The target is a Type II toxin-antitoxin system HicB family antitoxin from Chloroflexota bacterium; the binder is a nanobody.

Target sequence: MKRSLDDYLSLRYEFHVIPDPDGLPAYVVLFPDLPGCLTQVERLDEVIPMAEDVRRLWLETAYEQGLEIPLPGSQAAAQLAST
Starting binder sequence: EVQLVESGGGLVQAGGSLGLSCSASGLTLSNRLTGWYRQAPGKQREFVARIFPFGGINYADTVKGRFTISRDNAKNTVYLQMNSLKPEDTAVYYCSSFSRSLDRYWGQGTLVTVSS

Predicted complex (target, then binder):
């Protein structure tokens, strides 16, 4: 049974905010369960709006293209298991 | 080996236009977060524009409405069209992309000089 786009948009995907890997005054925002779903922001007050924007864009695009969309927890659980 | 190569830099008068390109080898840009950054003398490198794997686009406030980022997937190339250039746009412009494993790659940079 296939989920609708609205179903995916309502799921709660965790995201991580990490410092820029090269030390720039910026942060990387990434969704571990959504491969390639990341962005970068320059200020902390940009984190939430940009996280929402990139998540929506990723889900809309993947859905339109018929790609498999992982459920929340699929990648984060795998990462924790490697410890 | 991954290689990002910027080109198109040069000297241009204020109000003018210039187009930059970033060609990639060893890395497919269509499924990566790729962007343009710039560094003026004595300043830290700063964000200019980025394009998401799915075509979404993000600009620094200082360049909105003047700069346009685009991607040609067939050529594995990302572009930055710069219009209405100002002396404060003078910098070395760098292309950058993240791998799927979050390794970050940089090009060597291309110098843009905007004279008043």
């Amino acid at each position: 049974m296939k989920r609708s786009l609205d179903d995916y948009l309502s799921l709660r995907y965790e995201f991580h905010v990490i410092p820029d890997p090269d030390g720039l005054p910026a942060y990387v925002v990434l969704f571990p369960d959504l491969p390639g779903c990341l962005t970068q922001v320059e200020r902390l007050d940009e984190v939430i709006p940009m996280a929402e924007d990139v998540r929506r864009l990723w889900l809309e695009t993947a859905y339109e293209q018929g790609l498999e969309i992982p459920l929340p927890g699929s990648q984060a659980a795998a990462q924790l298991a490697s410890t | 080996e991954v290689q990002l190569v910027e080109s198109g830099g040069g000297l241009v008068q204020a109000g003018g236009s210039l187009g930059l390109s970033c060609s990639a080898s060893g890395l497919t840009l269509s499924n990566r977060l790729t962007g343009w950054y710039r560094q003026a003398p004595g300043k830290q490198r700063e964000f200019v524009a980025r394009i998401f794997p799915f075509g979404g686009i993000n600009y620094a406030d200082t360049v909105k409405g003047r700069f346009t980022i685009s991607r040609d997937n067939a050529k594995n190339t990302v572009y930055l069209q710069m219009n209405s250039l100002k002396p404060e746009d003078t910098a070395v412009y760098y292309c950058s992309s993240f791998s799927r494993s979050l390794d970050r790659y940089w090009g060597q940079g291309t110098l843009v000089t905007v004279s008043s």

Both the structures and the binding outcomes on this page are computed from modeled complexes of target and binder, not measured. Residues are numbered sequentially along each chain as shown, not by an antibody scheme.

## N58E

Against the target, the N58E variant was predicted to perform on par with the incumbent, here the starting design, which stayed in place. N58 sits in CDR2, where it made only light contact with the target's T39, Q40 and M50. The edit put a negatively charged glutamate there, close to the target's own E42. Like charges repel, which probably cancelled whatever the longer side chain could offer.

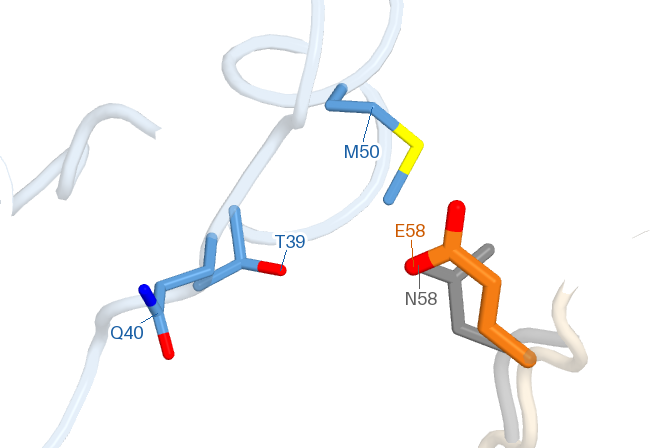
N58E in close-up, with the old side chain in gray, the new one in orange and the target's T39, Q40 and M50 in blue. Each close-up shows one of several predicted models, with close polar atoms joined by dashes; a bond that most other predictions lack is treated as absent in the text.

## P53S

Predicted affinity after P53S stood above that of the incumbent, so S53 was carried forward. The residue is in CDR2, and both the old proline and the new serine only grazed the target's G36. Elsewhere, the binder's L102 gained contact with the target's I18. Against that, Q44 lost P25, R50 lost its packing against Q40, and R104 lost its salt bridge with D22 while keeping the one with D20. The contacts do not explain the gain: more were lost than won, and position 53 itself looked much the same.

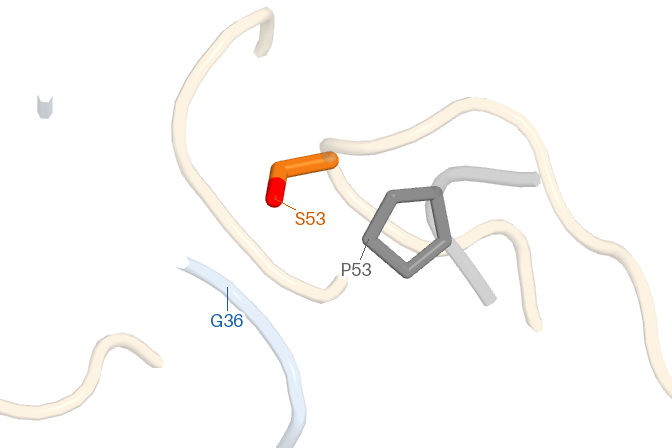
P53S in close-up, beside the target's G36.

## F54V, G56L and F98L

The variant carrying F54V, G56L and F98L was predicted to be no different from the incumbent in binding, and the incumbent stayed. In CDR2, F54 had lain against the target's G36, L57, W58 and T61; V54 kept all of these but G36. Next to it, G56 had only brushed L57 and T61, while L56 packed against V54 and L57. In CDR3, F98 had touched V28 and L38, and L98 kept only V28. The likely reading is a trade, with greasy surface gained at 56 and given up at 54 and 98. The three edits came together, so none can be judged alone.

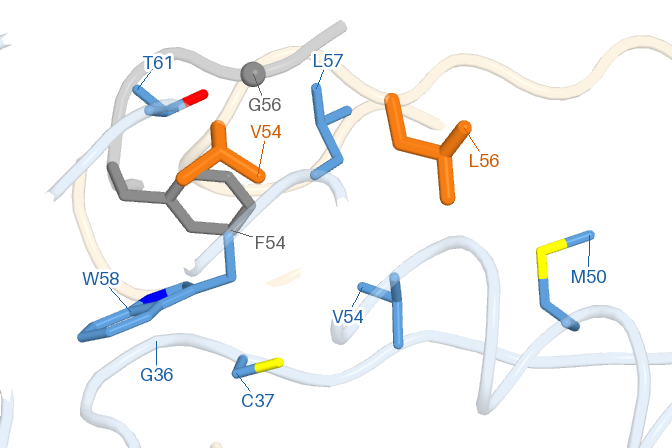
F54V and G56L in close-up, with the target's G36, C37, M50, V54, L57, W58 and T61.

## R50T and R104I

Against the target, the R50T and R104I variant was predicted to perform far worse than the incumbent, which was kept. Before the edits, R50 in CDR2 lay lightly against the target's T39, Q40 and M50. R104 in CDR3 formed a salt bridge with D20, packed against D22 and hydrogen-bonded to Q40. The modeling did not settle on a reliable placement for the edited binder, so its new contacts cannot be read. Both edits removed a positive charge, and isoleucine cannot pair with the acidic D20, which plausibly hurt. How the loss divides between the two positions is unknown.

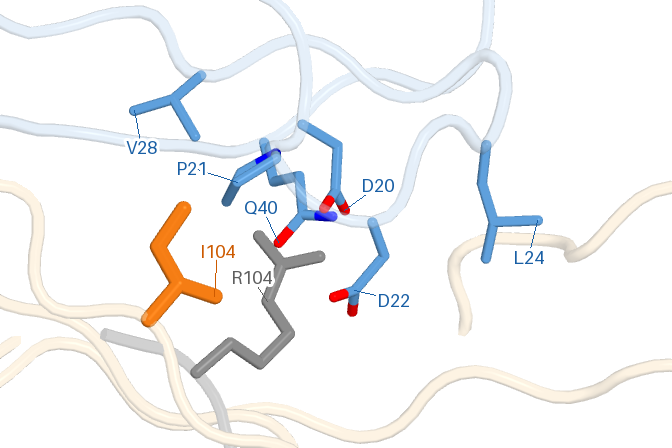
R104I in close-up, with the target's D20, P21, D22, L24, V28 and Q40.

## F54Y

Predicted affinity after F54Y stood below that of the incumbent, and F54 was retained. The phenylalanine had packed against the target's G36, L57, W58 and T61. With tyrosine the binder was modeled in a different pose, where Y54 made only slight contact with G36 and L57. Tyrosine is also aromatic, but it carries a polar hydroxyl, which may sit less comfortably against this mostly greasy patch.

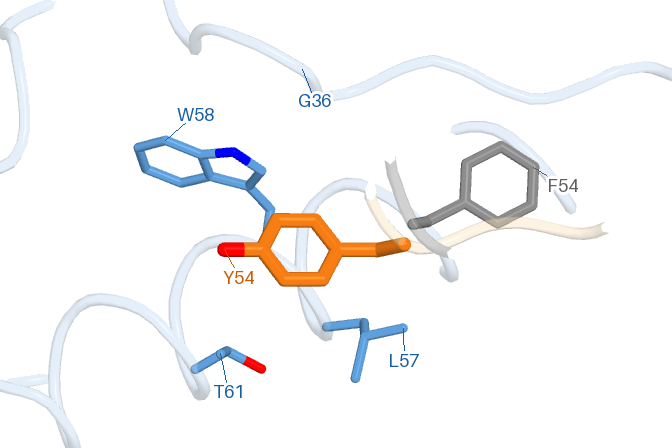
F54Y in close-up, with the old binder laid onto the new pose and the target's G36, L57, W58 and T61 drawn.

## F98L

The F98L variant of this binder was predicted to be a stronger binder than the incumbent, and L98 was carried forward. F98, in CDR3, had packed against the target's V28 and L38. The leucine kept both and added Q40. Nearby, L33 also gained contact with Q40, and the side chain of R100 gained hydrogen bonds to the backbone of P32 and L34. Leucine is smaller than phenylalanine but still greasy, so it may have let the surrounding loop settle closer to the target.

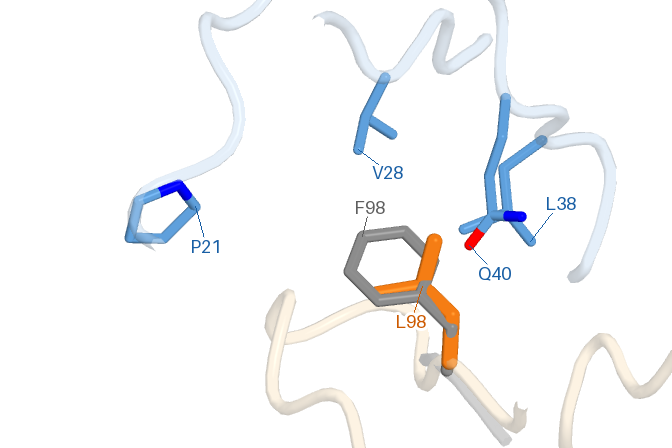
F98L in close-up, with the target's P21, V28, L38 and Q40.

## F54N

Against the target, the F54N variant was predicted to perform far worse than the incumbent, so F54 stayed. The phenylalanine had been in contact with the target's G36, V54, L57, W58 and T61. The asparagine variant was modeled in a different pose, with N54 only skimming L38 and T39. Asparagine is small and polar, and probably could not replace a large aromatic ring against V54, L57 and W58.

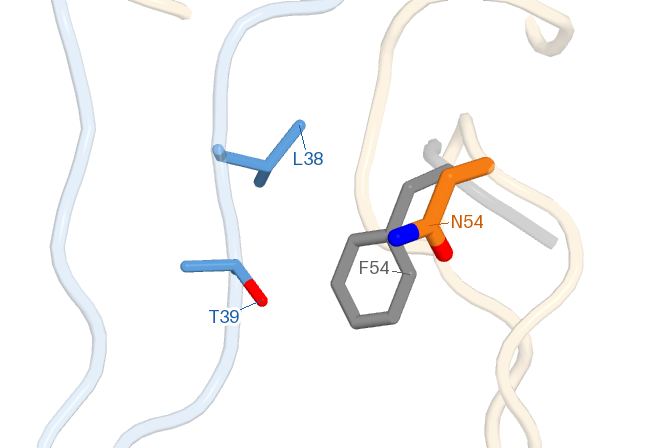
F54N in close-up, with the old binder laid onto the new pose and the target's L38 and T39 drawn.

## S53A

Predicted affinity after S53A stood far below that of the incumbent, and S53 was kept. The serine had made light contact with the target's G36, and the alanine actually packed against it. The whole pose shifted, however. L33 lost T39, Y37 lost its hydrogen bond to Q40, and R50 lost its hydrogen bond to the backbone of Q40. In return, Y37 hydrogen-bonded to D22, F47 met L24 and R50 formed a salt bridge with D20. Alanine lacks serine's hydroxyl, which may matter here, but the contacts at position 53 do not account for so large a drop.

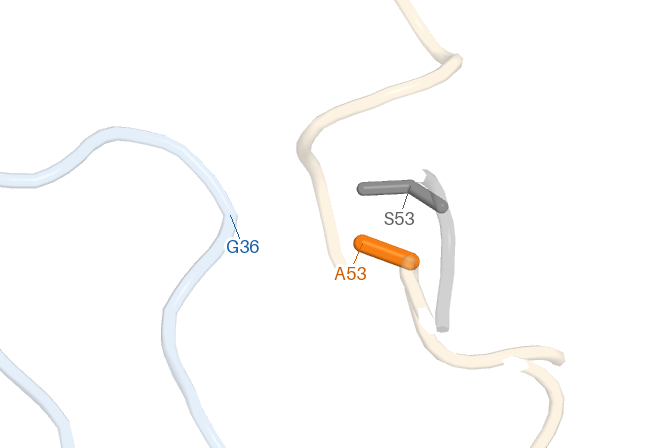
S53A in close-up, beside the target's G36.

## N58A

The N58A variant of this binder was predicted to be a weaker binder than the incumbent, which remained in place. In the incumbent, N58 hydrogen-bonded to the target's D53. A58 had no lasting contact with the target. L33 and L98 also lost Q40, and W106 lost P25. Alanine's side chain cannot form a hydrogen bond, so the loss of the link to D53 is a reasonable explanation.

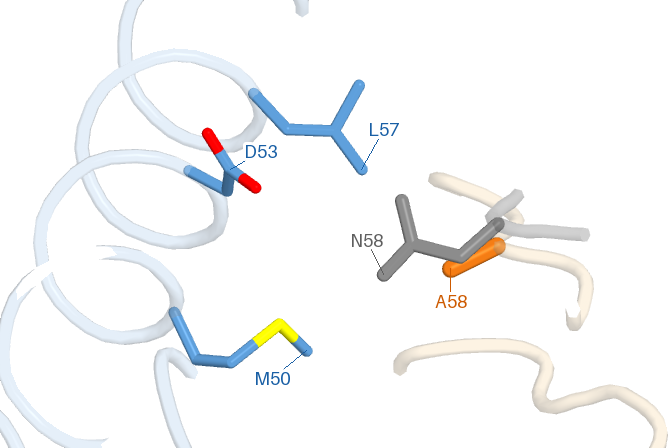
N58A in close-up, with the target's M50, D53 and L57.

## L33R, F54Y and R104W

Against the target, the L33R, F54Y and R104W variant was predicted to perform far worse than the incumbent, so none of the three edits was kept. L33, in CDR1, had packed against the target's L38, T39 and Q40. F54 had covered G36, V54, L57, W58 and T61, and R104 had paired with D20 and rested against P25. No dependable placement emerged for the edited binder, so its contacts are unknown. Tryptophan has no charge to offer D20, which may be part of the problem, but the three edits cannot be separated.

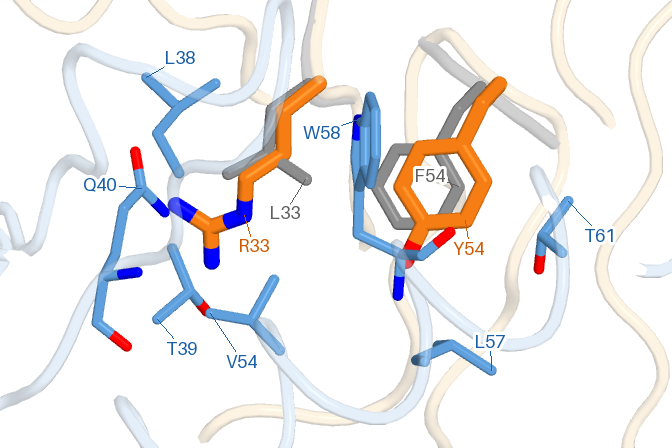
F54Y and L33R in close-up, with the variant laid onto the earlier design's pose and the target's L38, T39, Q40, V54, L57, W58 and T61 drawn.

## L98M

Predicted affinity after L98M stood below that of the incumbent, and L98 was retained. The leucine had touched the target's V28, L38 and Q40, while the methionine held only V28. L33 lost Q40, R100 lost its hydrogen bond to the backbone of L34, and W106 lost P25. Both residues are greasy, so hydrophobicity alone does not explain the drop; methionine's more flexible chain may be harder to hold in place.

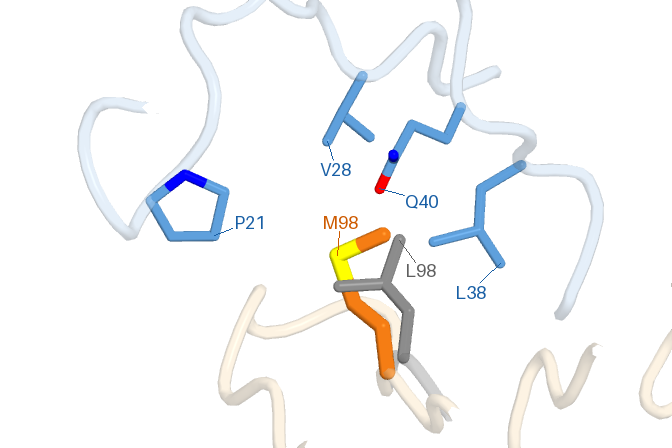
L98M in close-up, with the target's P21, V28, L38 and Q40.

## R100Q and R104K

The variant with R100Q and R104K was predicted to be a stronger binder than the incumbent, and both edits were carried forward. In CDR3, R100 had packed against the target's P32 and hydrogen-bonded to the backbone of P32 and L34. Q100 instead packed against L30 and P35, with its side chain hydrogen-bonded to the backbone of G36. R104 had paired with D20 and touched P25; K104 formed salt bridges with both D20 and D22, and hydrogen-bonded to the backbone of L24. W106 gained a hydrogen bond to D22 but lost P25. Lysine keeps the positive charge that suits this acidic pair, though the gain cannot be assigned to either edit.

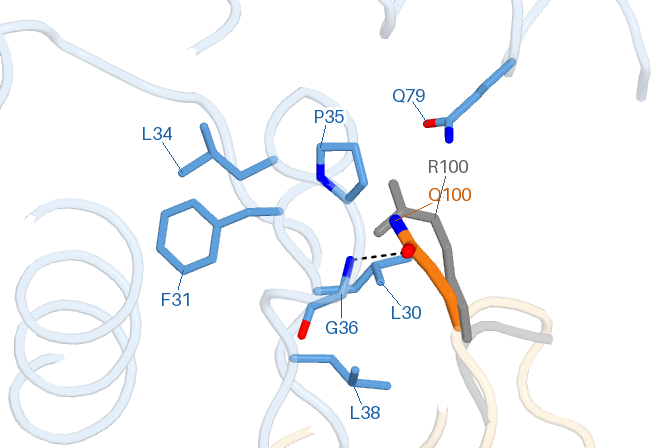
R100Q in close-up, with the target's L30, F31, L34, P35, G36, L38 and Q79.

## F52T

Against the target, the F52T variant was predicted to perform better than the incumbent, and T52 was carried forward. F52, in CDR2, had packed against the target's T39, V54 and L57. T52 touched those and L38 only lightly. Y37 exchanged P25 for L24, F54 lost V54 and L98 lost Q40, while the side chain of Q100 gained hydrogen bonds to the backbone of F31 and L34. The contacts at 52 became thinner, so they do not explain the gain. The smaller threonine may have allowed the better fit seen around Q100.

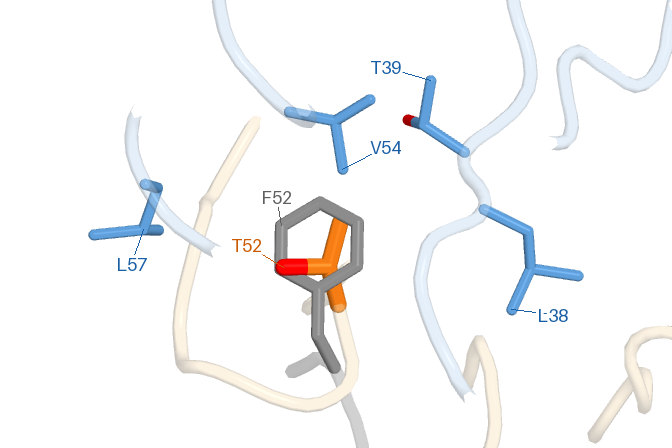
F52T in close-up, with the target's L38, T39, V54 and L57.

## T52N and L98P

Predicted affinity after T52N and L98P stood far below that of the incumbent, which was kept. T52 had made light contact with the target's L38, T39, V54 and L57; N52 hydrogen-bonded to T39 and packed against Q40. L98 had packed against V28 and L38, and P98 kept only L38. The binder was modeled in a different pose. Proline restricts the backbone, which may have disturbed CDR3, but no variant here separates its effect from that of N52.

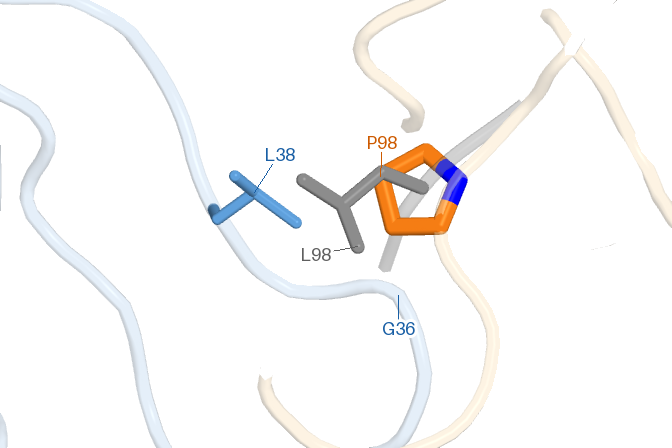
L98P in close-up, with the old binder laid onto the new pose and the target's G36 and L38 drawn.

## G56L, L98I and K104R

The variant with G56L, L98I and K104R was predicted to be a stronger binder than the incumbent, and all three edits were carried forward. G56 had only brushed the target's L57, whereas L56 packed against D53, V54 and L57. L98 had lain against V28 and L38; I98 moved to P21. K104 had paired with D20 and D22, and R104 kept both salt bridges while adding a hydrogen bond to Q40. T52 now packed against V54. Glycine has no side chain to bury, so leucine's new greasy contacts at 56 probably helped, but the edits were not tested apart.

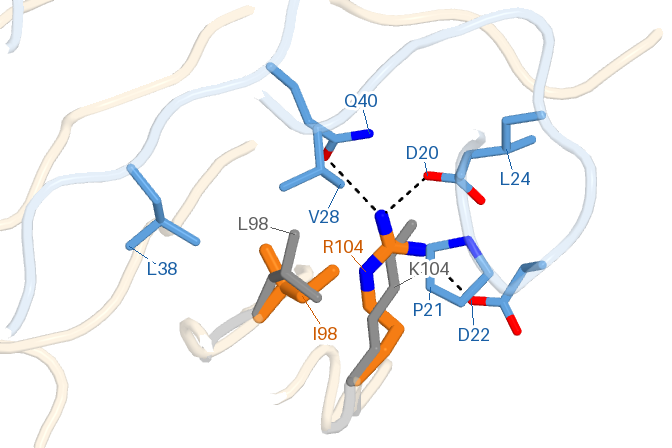
K104R and L98I in close-up, with the target's D20, P21, D22, L24, V28, L38 and Q40.

## T52N, F54Y and S101E

Against the target, the T52N, F54Y and S101E variant was predicted to perform worse than the incumbent, so it was set aside. T52 had packed against the target's T39 and V54; N52 instead hydrogen-bonded to the backbone of L38. F54 had packed against W58 and T61, and Y54 kept both, added L57 and hydrogen-bonded to W58. S101, in CDR3, had no lasting contact, while E101 lay against A81. L56 lost D53. The new contacts look favorable on paper and do not explain the result. Giving up threonine's contact with the greasy V54 may have contributed.

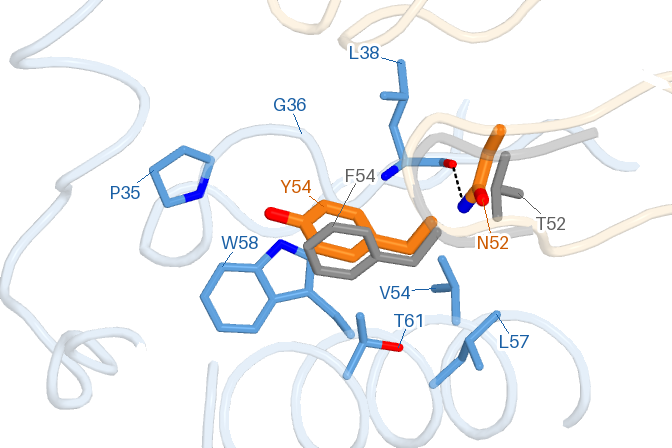
F54Y and T52N in close-up, with the target's P35, G36, L38, V54, L57, W58 and T61.

## S53N and Q100L

Predicted affinity after S53N and Q100L stood level with that of the incumbent, which stayed. S53 had hydrogen-bonded through its side chain to the backbone of the target's G36; N53 packed against G36 instead. Q100 had packed against L30, G36 and A77 and hydrogen-bonded to the backbone of F31, L34, G36 and C37. L100 gave up those hydrogen bonds and packed against L30, P35 and G36. F54 gained L67. Leucine's greasy contacts may have offset the lost polar ones, though the paired edits leave this open.

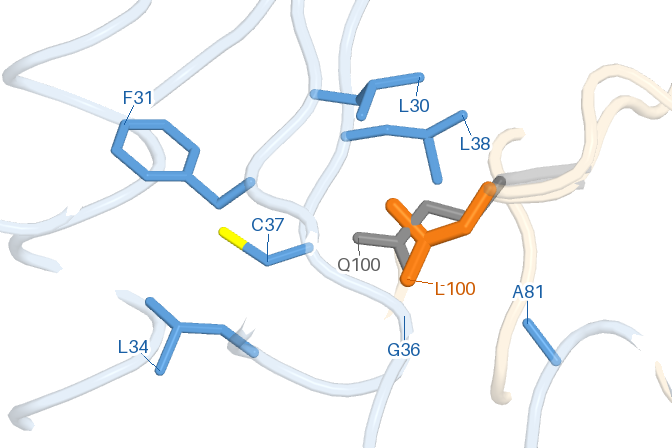
Q100L in close-up, with the target's L30, F31, L34, G36, C37, L38 and A81.

## The best design and what this target wants

The best design overall was the one that introduced G56L, L98I and K104R. It was predicted to bind far better than the start, from which it differs by F52T, P53S, G56L, F98I and R100Q; position 104 is arginine again.

Best binder sequence: EVQLVESGGGLVQAGGSLGLSCSASGLTLSNRLTGWYRQAPGKQREFVARITSFGLINYADTVKGRFTISRDNAKNTVYLQMNSLKPEDTAVYYCSSISQSLDRYWGQGTLVTVSS

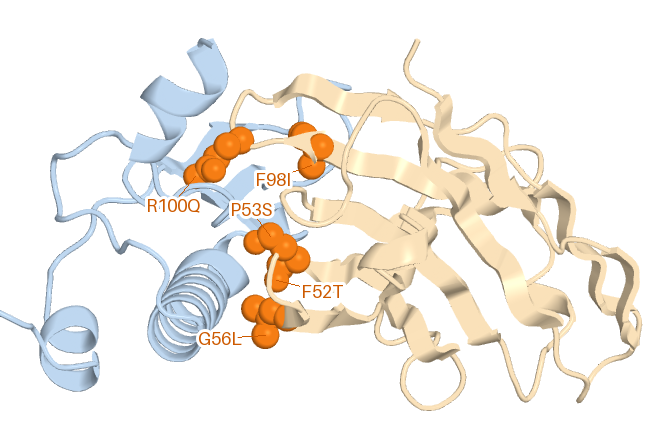
The whole complex, with the target in pale blue, the binder in pale orange and the side chains that differ from the start as orange spheres.

The predictions favor a greasy CDR2 contact with the target's helices. F54 is its clearest anchor, against W58 and T61: asparagine was far worse there and tyrosine worse, while valine held level only alongside other edits. L56 adds contact with D53, V54 and L57, although leucine was tried there only in combinations.

Around the target's D20 and D22, the predictions favor a positive charge at position 104. Both lysine and arginine appeared in improved designs, while isoleucine and tryptophan appeared in much weaker ones, always with other edits. R50, which reaches E42 and Q40 in the best design, is probably worth keeping too, though it was never tested alone.

Smaller positions need care. Serine at 53 was favored over proline and strongly over alanine. Threonine at 52 was favored over phenylalanine, while asparagine there appeared only in weaker combinations. At 58, asparagine was favored over alanine, and glutamate made no difference.

In CDR3, position 98 favors a compact, greasy side chain. Leucine improved on phenylalanine and methionine fell below leucine; isoleucine is supported only in combination, and proline is a risk on the same limited evidence. Glutamine at 100 suits the exposed backbone from F31 to C37, but leucine may serve as well. L33, against L38, T39 and Q40, is best left greasy until arginine has been tried there alone.